Mutating a minibinder against integration host factor

The target is bacterial integration host factor: MNIVDADLATLRKAAKRGRVRSEETQQLIDTIDALETGEAKAVLLGRGENGEKVRARVAYAAKIVGKPLQIALASDRVLFALKEVKRRRGRPRKNS

The starting binder is: QSRRELLSEIETKAHLLSWALEGEADSDSERMRRVKRKVRSIIRAARSGSGVERIMRLLKILEEELDEEYAEQLRRMMRLADEIMQ

All structures and binding outcomes here are computed predictions, and none is measured.

Problem. After D67Q, is the binder predicted to attach better than the reference, meaning the best design so far, here the starting one?

Solution. No, about as before. This binder loop position has no steady contact with the target as aspartate or glutamine, so its charge probably matters little. The mutation is not kept.

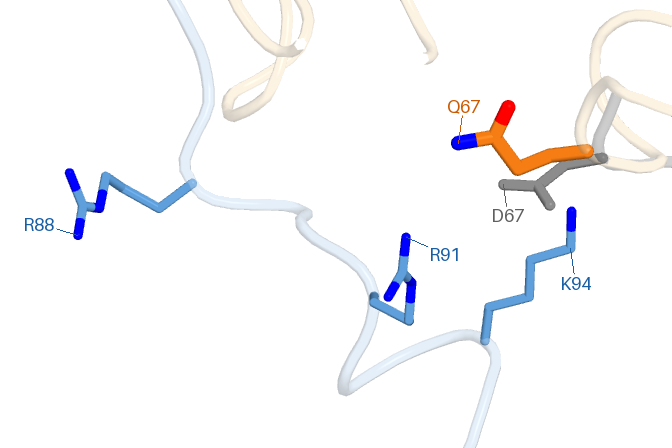
D67Q with target R88, R91 and K94, showing the old side chain in gray, the new in orange and target residues in blue. In every panel, a dashed line is a polar contact in that particular model; a bond that most other predictions lack is treated as absent in the text.

Problem. Good or bad for predicted binding: E22Q?

Solution. Neither, and the reference stands. Glutamate in the binder's first helix only grazes target K86, and glutamine grazes K86 and Q70. Binder G23 loses its backbone hydrogen bond to target R87, and binder A25 leaves target R89, suggesting that both contacts are dispensable.

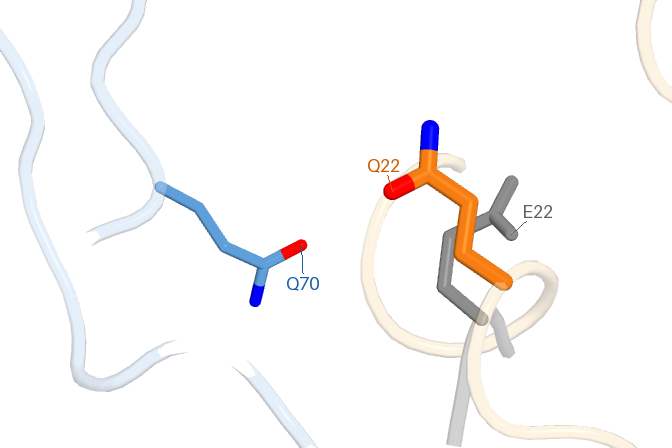
E22Q with target Q70.

Problem. Does predicted binding survive R4I/E11S intact?

Solution. No, it weakens greatly, and no reliable bound arrangement emerges. Binder R4 has no steady partner, but E11 rests against target A74 and hydrogen bonds to both backbone and side chain of S75. Serine may be too short to do this, though the two mutations are not separated. Both are dropped.

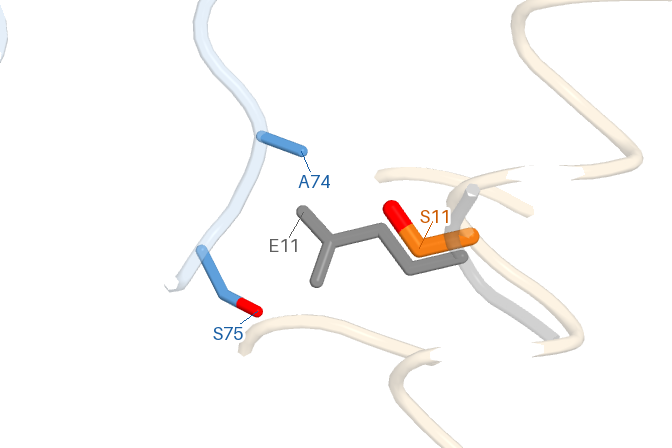
E11S with target A74 and S75.

Problem. Is T12Y predicted to strengthen or weaken binding?

Solution. To weaken it greatly, so T12 stays. Threonine in the first helix sits against target L79. Tyrosine touches R77 as well, but binder S8 loses its hydrogen bond to target D76, and binder A25 leaves target R89. The large ring may keep the helix from seating properly.

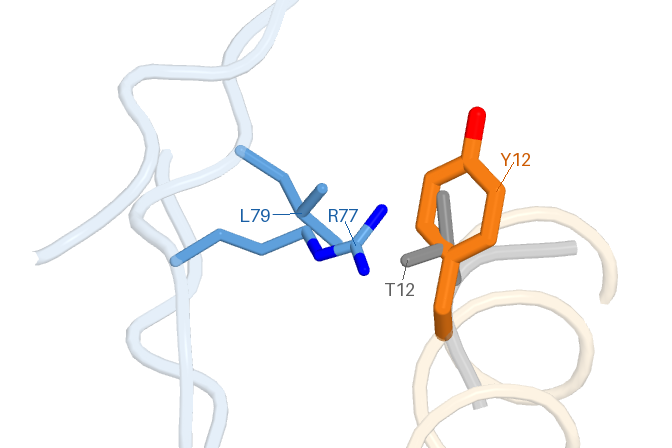
T12Y with target R77 and L79.

Problem. Explain whether A25L/R47K gains or loses predicted affinity against the reference.

Solution. Neither; predicted affinity is conserved, and the mutant is set aside. In the binder loop, leucine lies against target R87, whereas alanine meets R88 and R89. In the second helix, lysine gives up arginine's hydrogen bond to the target L73 backbone and merely brushes L73 and S75. That bond appears optional.

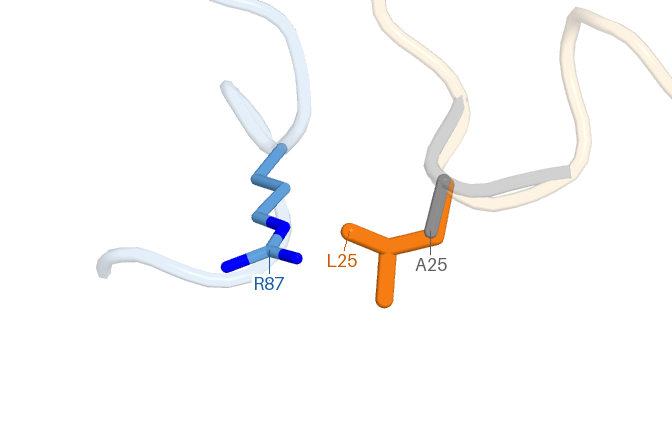
A25L with target R87, the old binder laid onto the new pose.

Problem. After E11R/W19L, is the binder expected to attach better?

Solution. No, far less well, and it cannot be placed with confidence. In the reference, binder W19 spreads over target strand residues Q70, I71, A72, L79, F80 and A81, a patch leucine probably cannot cover. E11R also reverses the charge of the group that accepts hydrogen bonds from target S75. Either could be responsible, and neither is kept.

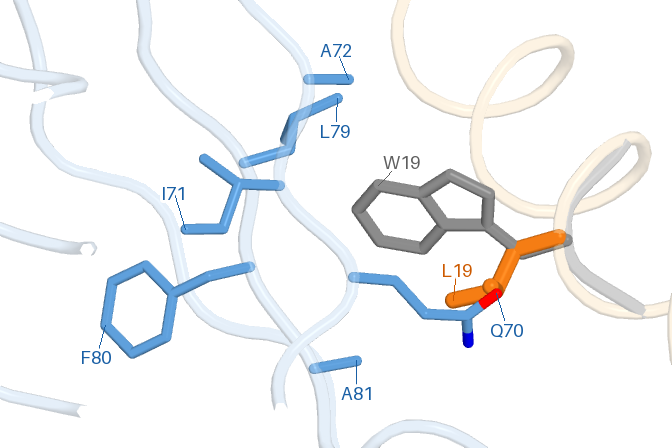
W19L with target Q70 to A72 and L79 to A81, the mutant laid onto the reference pose.

Problem. Good or bad for predicted binding: E11D/E24G?

Solution. Bad, so the reference stands. The shorter D11 retains only the hydrogen bond to the target S75 backbone, and G24 loses a faint touch on target K86. Binder S8 switches from target D76 to S75, binder H15 gains target A74, and the G23 and A25 contacts with target R87 and R89 disappear. Shorter reach or a floppier loop could explain the loss.

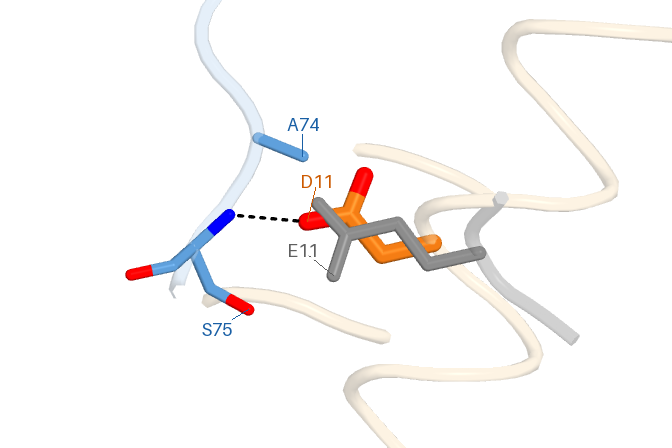
E11D with target A74 and S75.

Problem. Does modelled binding survive E11M/D67V intact?

Solution. No, it weakens sharply, and both mutations are dropped. Methionine still lies against target A74 but makes neither hydrogen bond to S75. Binder position 67 still has no steady partner, so the missing polar bonds are the likelier cause, although D67V may contribute.

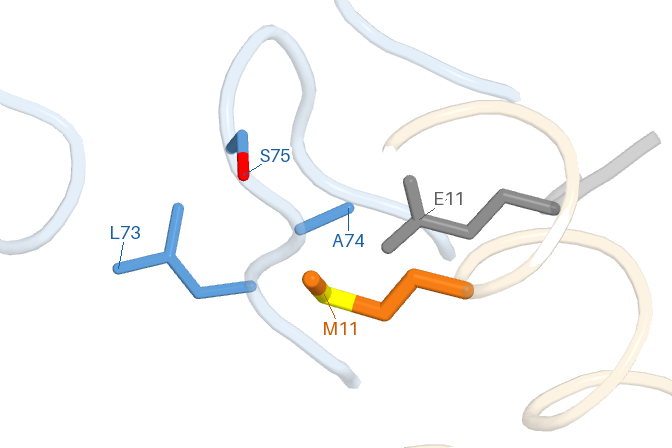
E11M with target L73, A74 and S75.

Problem. Is E24Q/R47N predicted to strengthen or weaken binding?

Solution. Neither, so the reference is unchanged. Binder position 24 trades a glancing contact with target K86 for one with R87, and binder A25 leaves target R89. N47 only skims target S75, so the bond to the L73 backbone again goes without evident cost.

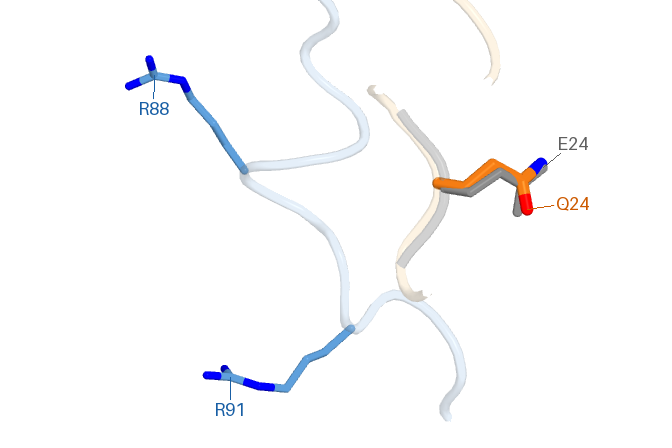
E24Q with target R88 and R91.

Problem. Explain whether H15I gains or loses predicted affinity against the reference.

Solution. It gains predicted affinity and becomes the reference. Both side chains reach from the first helix to target A72 and L79, and binder E11 now also nestles against target S75. Nonpolar isoleucine plausibly suits an alanine and a leucine better than the polar histidine ring does.

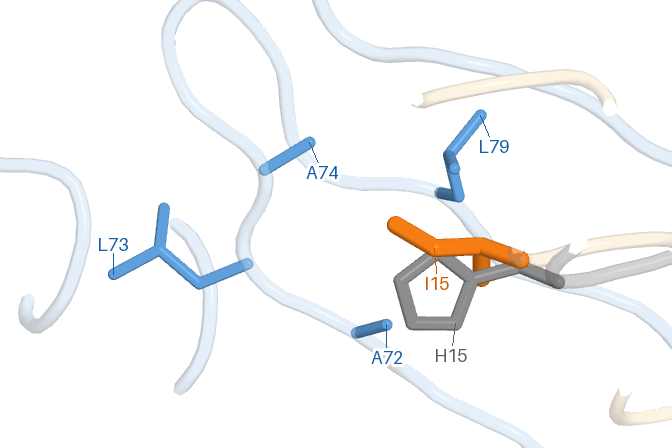
H15I with target A72, L73, A74 and L79.

Problem. After R4F/T12D, is the binder predicted to attach better?

Solution. No, far less well, with no dependable pose, and the mutant is discarded. In the reference, binder R4 only grazes target S75, while T12 presses on target L79. Placing a charge against that leucine is probably costly, though R4F cannot be cleared.

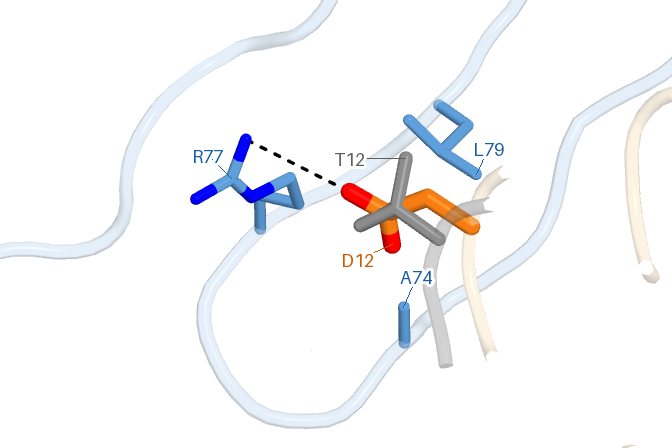
T12D with target A74, R77 and L79.

Problem. Good or bad for predicted binding: E9D/E24I?

Solution. Bad, and neither mutation is kept. In the reference, binder E9 and E24 form salt bridges with target R77 and R87, respectively. D9 scarcely reaches R77, and I24 just brushes target R91. The binder shifts, losing its G23 hydrogen bond and E69 salt bridge to target R87, and its D28 salt bridge to target K86. Lost charge pairing is a plausible cause.

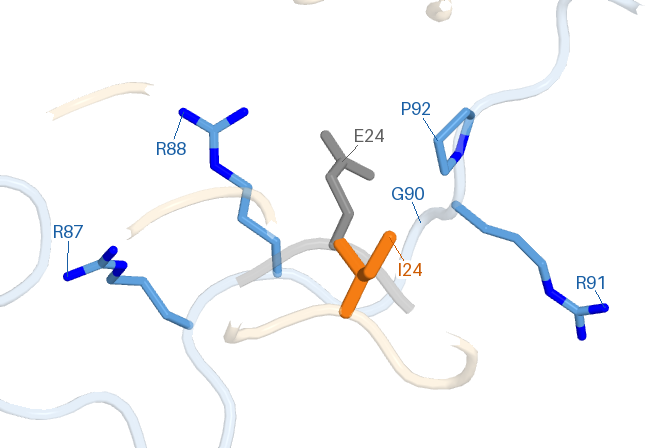
E24I with target R87, R88, G90, R91 and P92.

Problem. Does predicted binding survive S8N/E24A intact?

Solution. Yes, and it improves, so both mutations join H15I in the reference. In the first helix, N8 keeps serine's hydrogen bond to target D76 and adds close packing against it. A24 gives up the salt bridge to target R87. The fuller contact at D76 may explain the gain, but this mutant alone cannot assign credit.

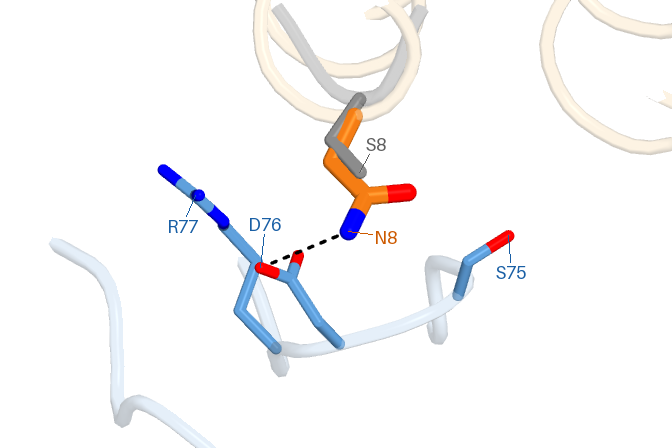
S8N with target S75, D76 and R77.

Problem. Is T12G/R47W predicted to strengthen or weaken binding?

Solution. To weaken it greatly, so the reference stands. Glycine loses threonine's hydrogen bond to target R77, hardly meets L79, and may loosen the helix. W47 loses the bond to the target L73 backbone and grazes S75. Earlier tolerance at binder position 47 points toward T12G, though tryptophan's bulk could also matter.

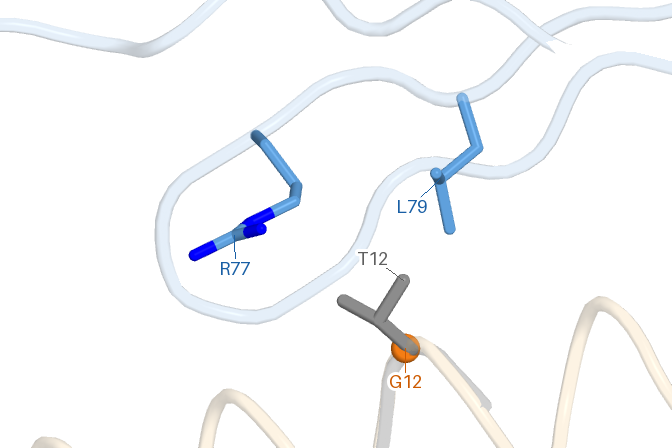
T12G with target R77 and L79.

Problem. Explain whether N8R/W19S gains or loses predicted affinity against the reference.

Solution. It loses a great deal of predicted affinity, yields no convincing complex and is dropped. Small, polar serine is unlikely to replace tryptophan across the target strands, and arginine may not fit where asparagine meets target D76. Their separate effects are unknown.

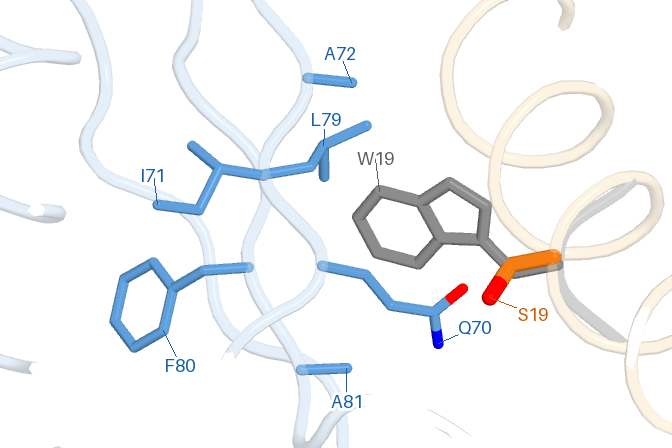
W19S with target Q70 to A72 and L79 to A81, the mutant laid onto the reference pose.

Problem. After R4L/W19A, is the binder expected to attach better?

Solution. No, far less well, and its placement is uncertain. Binder R4 has no steady target contact, so the likelier cause is shrinking the broad W19 ring to a methyl group. Neither mutation is kept.

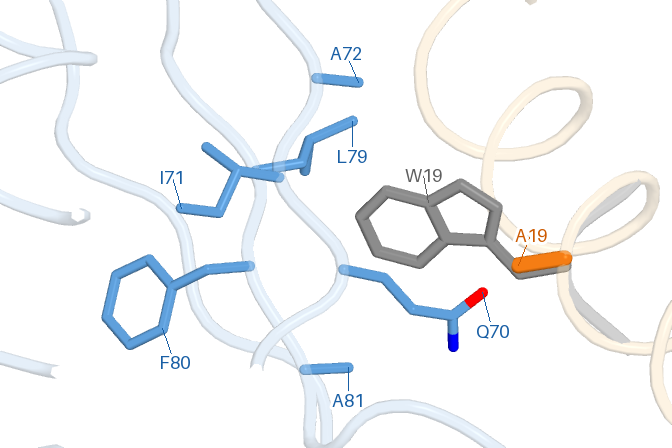
W19A with target Q70 to A72 and L79 to A81, the mutant laid onto the reference pose.

Problem. Good or bad for predicted binding: A24E?

Solution. Neither, so A24 stays. Glutamate restores the salt bridge to target R87 without clear benefit, perhaps because water competes for these loop charges. This reversal also isolates S8N, indicating that it accounts for the gain from S8N/E24A.

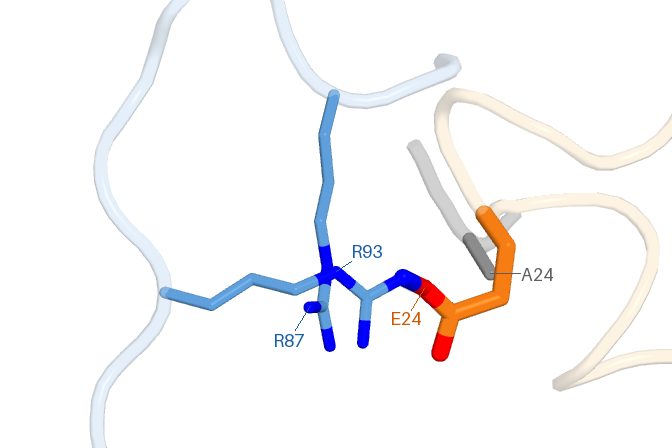
A24E with target R87 and R93, the old binder laid onto the new pose.

Problem. Does modelled binding survive E11S/A25Y intact?

Solution. No, it weakens greatly, and the reference stands. S11 has no steady hold on target A74 or S75. Binder position 25 trades a faint touch on target R89 for a hydrogen bond from its backbone to R93, and binder I15 regains target A72. These additions apparently cannot make up for the missing glutamate.

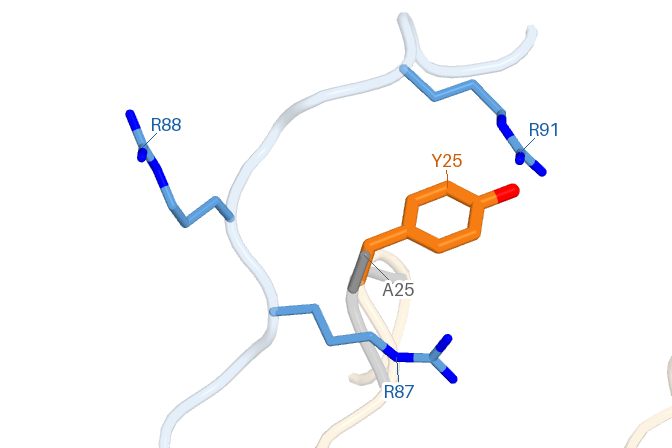
A25Y with target R87, R88 and R91, the old binder laid onto the new pose.

The best design overall carries S8N/H15I/E24A and is predicted to bind far better than the start, with a confidently modelled interface: QSRRELLNEIETKAILLSWALEGAADSDSERMRRVKRKVRSIIRAARSGSGVERIMRLLKILEEELDEEYAEQLRRMMRLADEIMQ

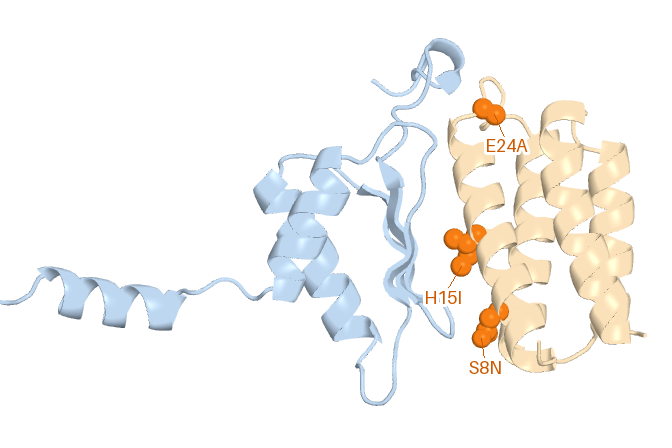
The final complex, with the target pale blue, the binder pale orange and side chains that differ from the start as orange spheres.

The predictions favor a binder whose first helix lays nonpolar side chains on the target's strands and polar ones beside the loop joining them. That means tryptophan at 19 over target Q70 to A72 and L79 to A81, with isoleucine at 15 and compact threonine at 12 against target L79. It also means glutamate at 11, long enough to hydrogen bond with target S75, and asparagine at 8 against target D76. Glutamate at 9 may help by pairing with target R77.

Binder positions 22, 24, 25, 47 and 67 each tolerate some change. The predictions argue against a bulky ring at 12. On the less direct evidence of paired mutations, they also disfavor aspartate or glycine there, a smaller side chain at 19, and a shorter, uncharged or positive one at 11.